# Redesigning a minibinder against lumazine synthase

The target is 6,7-dimethyl-8-ribityllumazine synthase from Alphaproteobacteria: MEKKILIINANYYQDISDRLVAGATNYLKENGIDYKVINVPGALEISSAINSIISNNTLNDNDIGFIAIGCVVRGETSHYDIVANESAAGLTQLSISKNIIVTNSILTVENKQQALDRSLDDTTNKGYHAAYACNLLLDIKNGKF

The starting binder has 63 residues: SNFWAEIYDPNLSRRENIRRLFEALKERGAEEFAKRVADVLAWQLGDEDDAEFVKRAFEEIFQ

The site runs along a target helix from Lys126 to Asn142 and on to the terminal Phe145, with Asn62, Asn99, Thr103 and Asn104 nearby. The binder meets it mainly with its second helix and N-terminal loop. All structures and outcomes here come from prediction, not experiment.

## Step 1: F3D

Binder Phe3, in the N-terminal loop, rests on target Ile140, Gly143 and Phe145, and makes a backbone hydrogen bond to Lys141. The substitution is predicted to weaken binding. No reliable pose emerges, probably because a carboxylate suits this hydrophobic patch poorly.

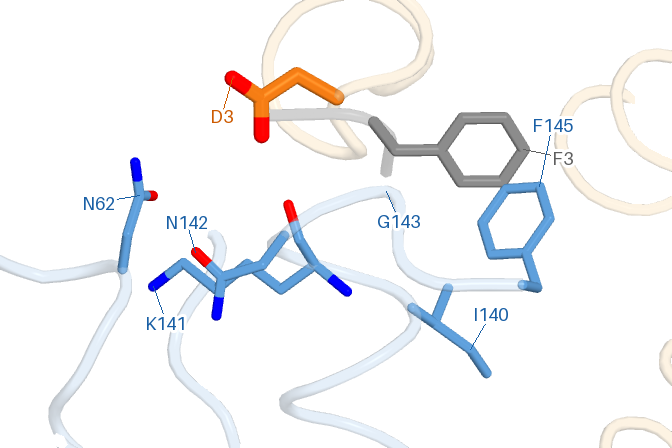
F3D near target Ile140, Lys141 and Phe145, with the old side chain gray, the new one orange and target residues blue. These views use one predicted model apiece and draw its polar contacts as dashes; the description keeps to bonds found in a majority of the models.

## Step 2: F3Q+A5G

Phe3 changes again, along with Ala5, which grazes target Asn99. The pair ranks lower, and its placement is uncertain. Losing the aromatic ring is a plausible cause, though glycine may also loosen the loop.

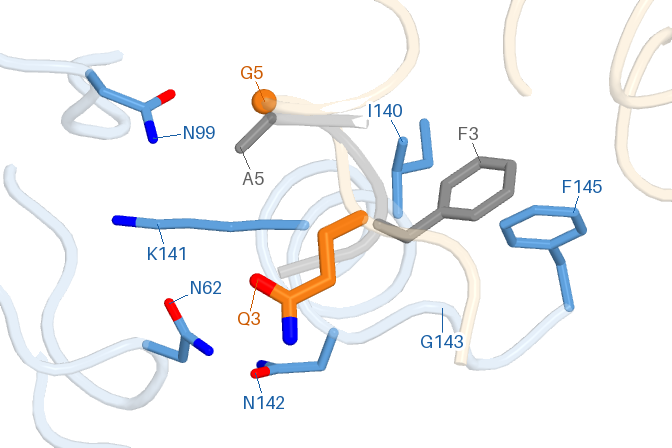
F3Q+A5G beside target Asn99, Ile140 and Phe145.

## Step 3: V40I

Val40, on the binder's second helix, sits against target Tyr132, Ala133 and Leu136. Isoleucine is expected to hurt. The model cannot place this binder with confidence; perhaps the space is too tight for an extra carbon.

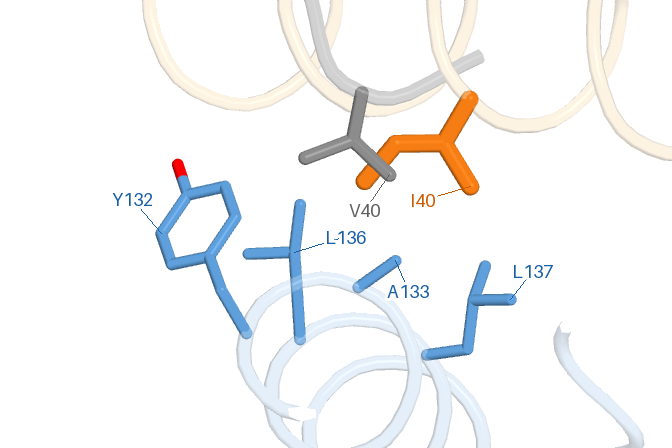
V40I among target Tyr132, Ala133, Leu136 and Leu137.

## Step 4: L21N+F33I

Leu21, on the first helix, brushes target Ile140, while Phe33, on the second, covers Leu136, Asp139, Ile140 and Phe145. Predicted binding is reduced, with no dependable pose. Asparagine could disturb the binder's own packing, or isoleucine could lack the necessary reach.

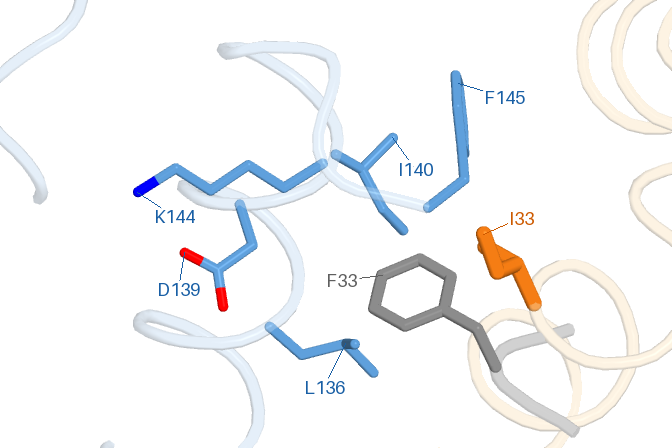
F33I beside target Leu136, Asp139, Ile140 and Phe145.

## Step 5: A5V+L25Q

Ala5 lies at the edge of target Asn99, and Leu25, on the first helix, leans on target Phe145. This variant is inferior by the score and has no settled pose. A polar amide may be a poor partner for that ring, although valine could share the blame.

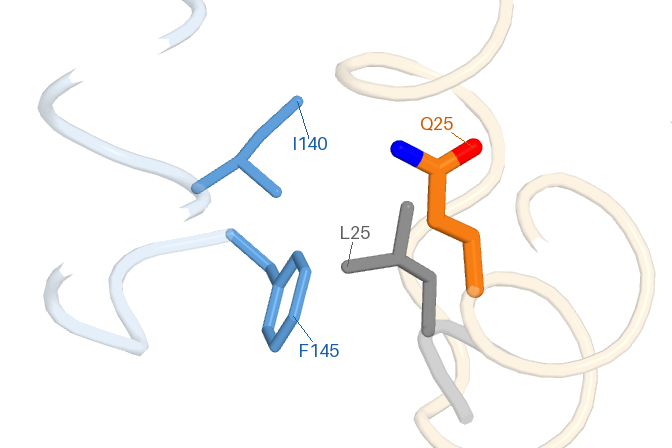
L25Q near target Ile140 and Phe145.

## Step 6: F3W+K55E

Phe3 occupies the target's Ile140–Phe145 patch, whereas Lys55, on the third helix, makes no lasting target contact. Predicted binding is essentially unchanged. Trp3 keeps the same partners and backbone hydrogen bond, and Glu55 stays out of the interface, so a larger ring seems tolerable in this combination.

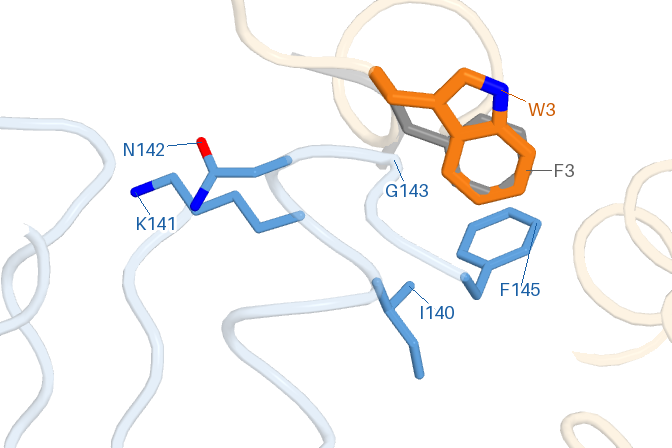
F3W against target Ile140, Gly143 and Phe145.

## Step 7: N2W+Q44N

Binder Asn2 touches target Asn62 and Lys141. Gln44, on the second helix, contacts target Thr103 and hydrogen-bonds to the Asn104 backbone. Together the substitutions are expected to hurt, and the pose becomes unreliable. Tryptophan may crowd the loop, or the shorter amide may miss its hydrogen bond.

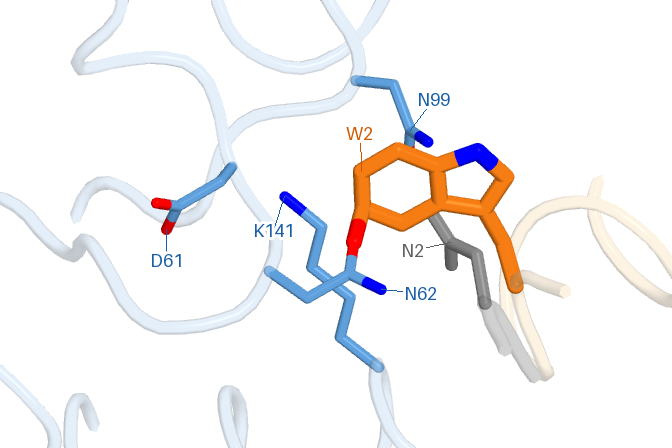
N2W near target Asn62, Asn99 and Lys141.

## Step 8: R14H

Arg14, on the first helix, only just reaches target Thr92. Histidine ranks about the same. It has no stable target contact, and binder Trp43 loses its packing on target Lys126, suggesting that neither contact matters much.

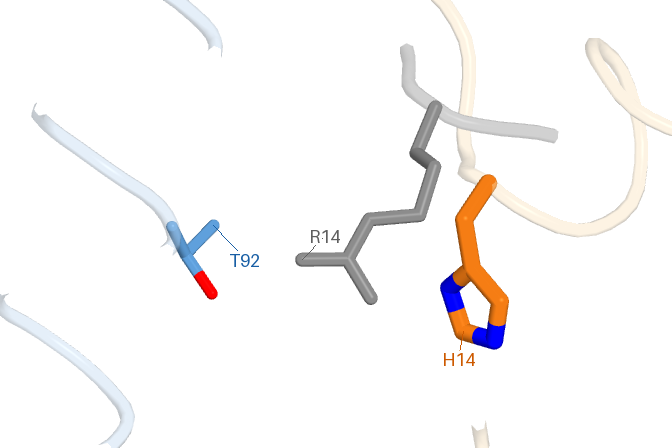
R14H near target Thr92.

## Step 9: S1G+F33K

Ser1 skims target Asn62, Lys141 and Asn142, while Phe33 spans Leu136, Asp139, Ile140 and Phe145. The pair is predicted to strengthen binding and becomes the working design.

Gly1 keeps those light contacts. Lys33 lies along the three hydrophobic residues but no longer packs on Asp139, and binder Phe3 loses target Gly143. Lysine plausibly offers both a hydrocarbon stem and a positive charge near the aspartate, but this step cannot apportion the credit.

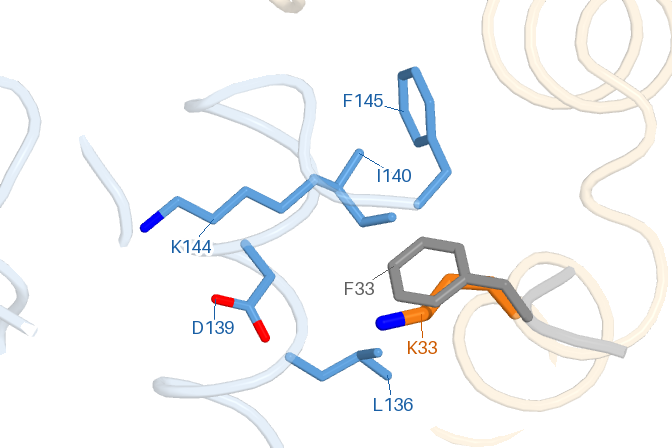
F33K beside target Leu136, Asp139, Ile140 and Phe145.

## Step 10: F3W

In the working design, Phe3 contacts target Ile140, Lys141 and Phe145. Tryptophan now ranks lower and yields no trustworthy pose. Its earlier tolerance apparently depended on context, either the accompanying K55E or the original residues at 1 and 33.

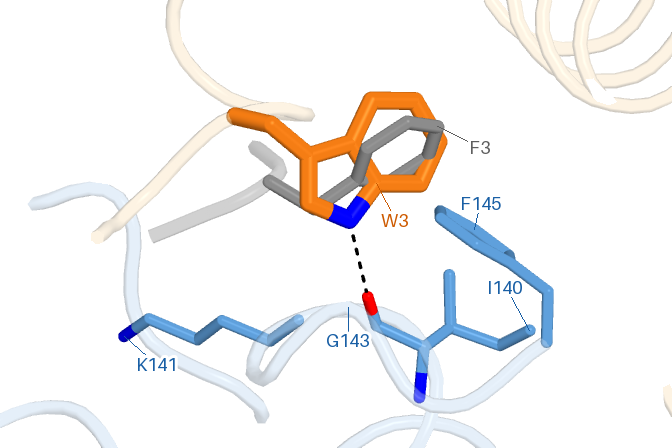
F3W beside target Ile140, Lys141 and Phe145.

## Step 11: W43D

Trp43, on the second helix, started out against target Lys126, His129 and Ala130. With aspartate, predicted binding is improved, and the substitution is kept. Asp43 forms a salt bridge with target Lys126, while binder Phe3 regains target Gly143. This basic end of the site seems to prefer a complementary charge to a bulky ring.

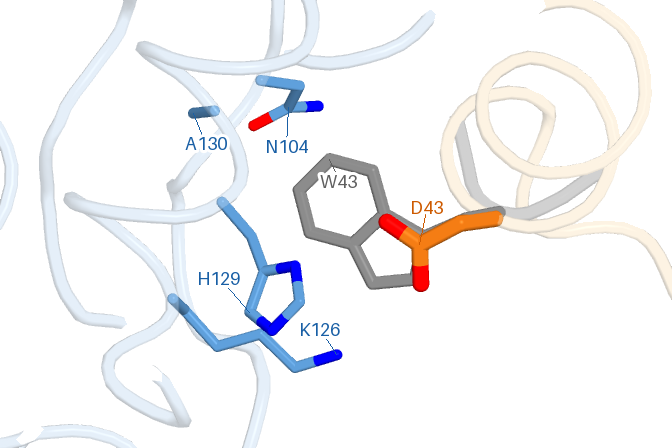
W43D near target Lys126, His129 and Ala130.

## Step 12: G1N

Gly1 makes only glancing contact with target Asn62, Lys141 and Asn142. Asparagine leaves predicted binding about level and is not adopted. The contacts stay equally faint, as befits a chain end whose side chain probably does little.

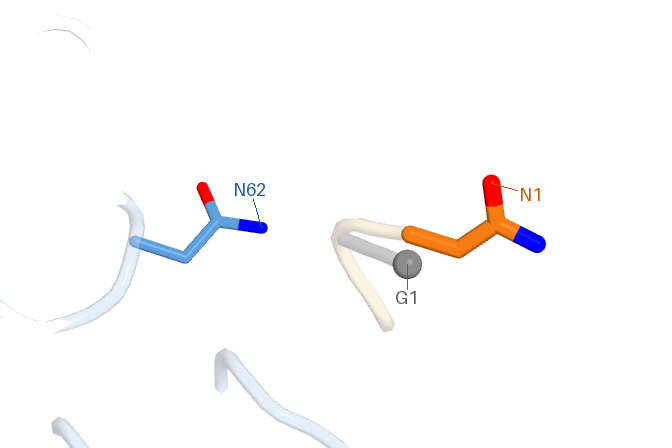
G1N next to target Asn62.

## Step 13: A30I+R36H

Ala30, in the loop before the second helix, touches target Phe145; Arg36, within that helix, lies on target Leu136. The pair ranks far lower. Ile30 still meets Phe145, but His36 merely grazes Tyr132 and Leu136, and binder Gln44 loses its packing on target Asn104. Thinner cover over Leu136 or strain from a bulkier loop residue could be responsible.

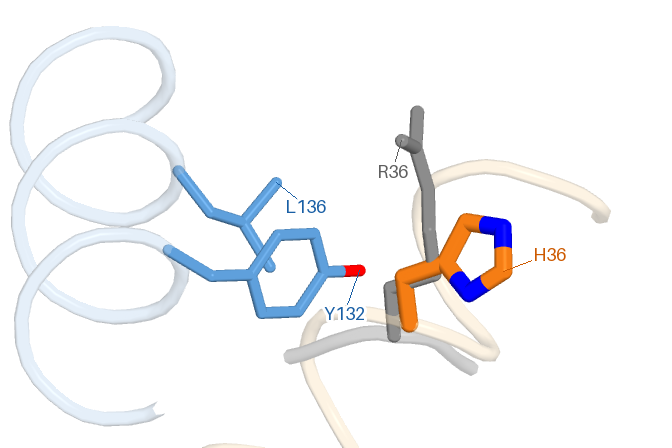
R36H beside target Tyr132 and Leu136.

## Step 14: R14Y+Q44E

Arg14 is marginally in touch with target Thr92, while Gln44 contacts Thr103 and Asn104 and hydrogen-bonds to the latter's backbone. Predicted binding is sharply reduced. Tyr14 reaches target Ile96 and Glu44 retains glutamine's contacts, so the contacts do not explain the drop. Partly burying a charge beside binder Asp43 is one possibility.

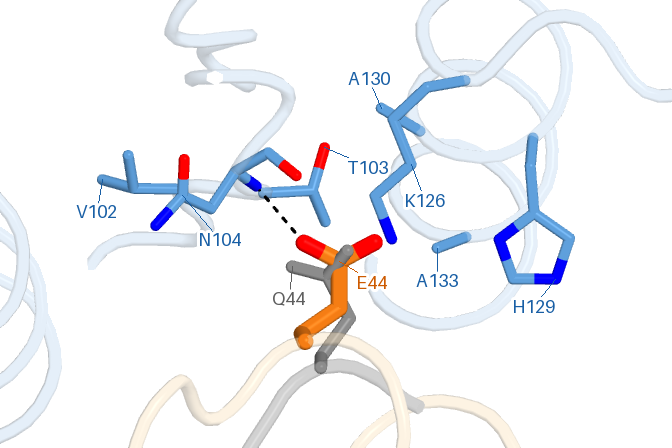
Q44E near target Thr103, Asn104 and His129.

## Step 15: K33F

Lys33 lies across target Leu136, Ile140 and Phe145. Restoring phenylalanine is predicted to weaken binding, even though packing on target Asp139 returns. This isolates a benefit of lysine, probably from its charge near that acidic residue.

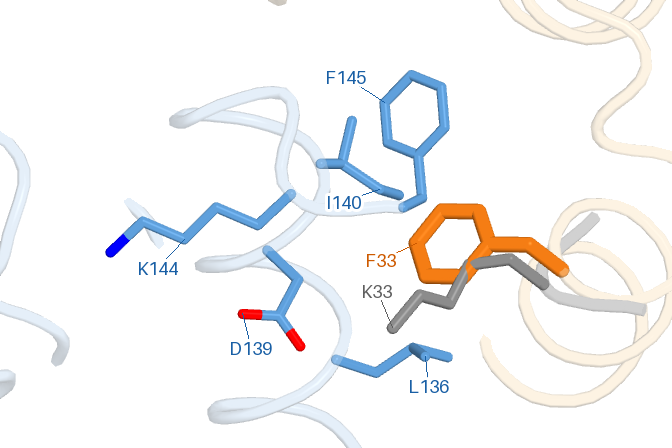
K33F beside target Leu136, Asp139, Ile140 and Phe145.

## Step 16: N2D+W4T

In the N-terminal loop, Asn2 rests on target Lys141 and Trp4 hydrogen-bonds to target Asn99. The variant ranks about even, so the working design stands. Asp2 adds contact with Asn62, a hydrogen bond to Asn99 and a salt bridge to Lys141; Thr4 trades its predecessor's hydrogen bond for packing on Ile140 and Lys141. The cost of shielding polar groups from water may offset these gains.

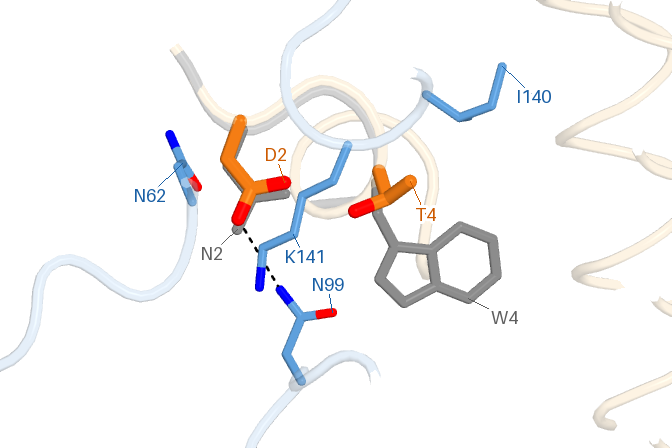
N2D+W4T around target Asn62, Asn99, Ile140 and Lys141.

## Step 17: K33M+V40I

Lys33 covers target Leu136, Ile140 and Phe145, and Val40 nestles among Tyr132, Ala133, Leu136 and Leu137. The result is greatly inferior by the score. Met33 keeps lysine's packing without its charge, Ile40 loses Leu137, and binder Val37 comes off Leu136. With step 3, this suggests that isoleucine props the helices apart, though the lost charge may contribute.

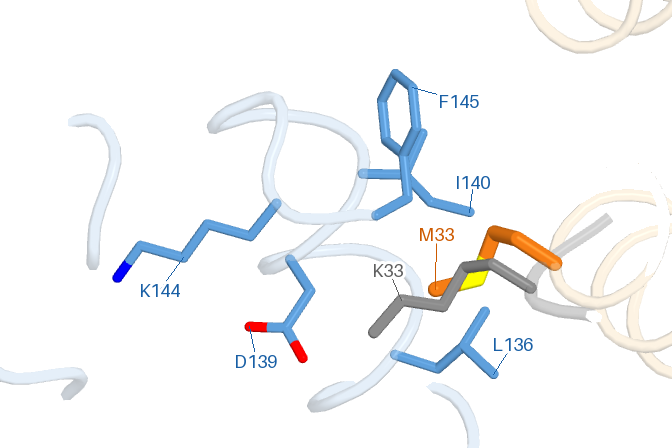
K33M beside target Leu136, Asp139, Ile140 and Phe145.

## Step 18: W4L

Trp4 supplies a hydrogen bond to target Asn99. Leucine is expected to help and joins the working design. It gives up that bond and settles against target Ile140 and Lys141. Threonine reached the same partners, but leucine's larger, wholly nonpolar side chain probably fills the space better.

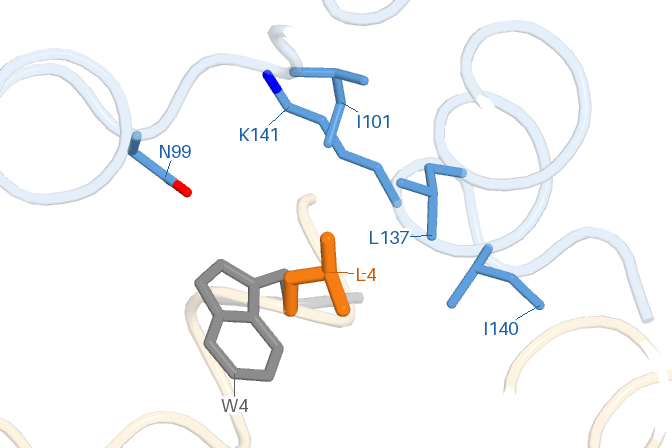
W4L among target Asn99, Ile140 and Lys141.

## Step 19: G1S+R36E

The Gly1 backbone now hydrogen-bonds to target Asn62, and Arg36 lies on target Leu136. This pair is superior by the score and is carried forward.

Ser1 preserves the backbone bond, while Glu36 keeps Leu136 and adds a hydrogen bond to target Tyr132. Binder Lys33 loses a salt bridge to target Asp139 that was present in the preceding working design. The new hydrogen bond is a plausible source of the gain, but neither substitution is tested alone.

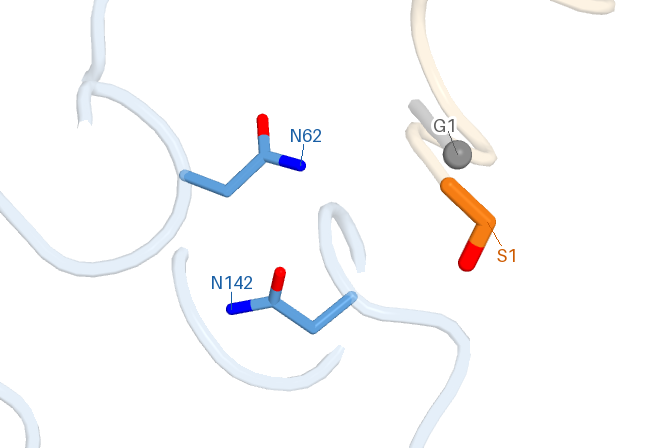
G1S near target Asn62 and Asn142.

## The resulting design

The best design overall comes from step 19: SNFLAEIYDPNLSRRENIRRLFEALKERGAEEKAKEVADVLADQLGDEDDAEFVKRAFEEIFQ

It differs from the start by W4L+F33K+R36E+W43D, position 1 having returned to serine. It ranks far higher than the starting binder, and its interface is predicted with confidence.

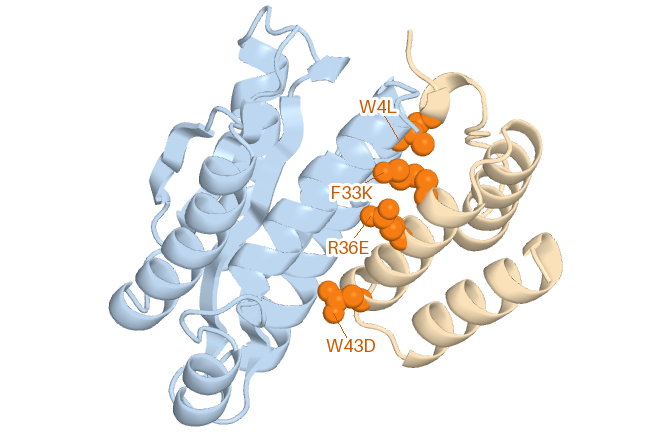
The whole final complex, with the target pale blue, the binder pale orange and side chains that differ from the start as orange spheres.

## What this target wants

The predictions favor closely fitted nonpolar groups over target Leu136, Ile140 and Phe145. Binder Phe3 and Leu4 serve this role, with the Phe3 backbone bonded to target Lys141. Leu25, Arg28 and Ala30 surround target Phe145, while Val37 and a compact Val40 seat the second helix.

Along the margins, they favor complementary polar groups: Lys33 near target Asp139, and Asp43 against target Lys126 and His129. Glu36 bonded to target Tyr132 and a neutral Gln44 reaching the Asn104 backbone also fit, although their support comes from paired substitutions. Position 1 appears permissive.

The predictions argue against polar residues at binder position 3, where even tryptophan is risky, against isoleucine at 40, and against uncharged replacements for Lys33. Tryptophan at 4 or 43 is less favorable than the smaller residues that replaced it, so matching the local shape and charge appears to matter more than adding bulk.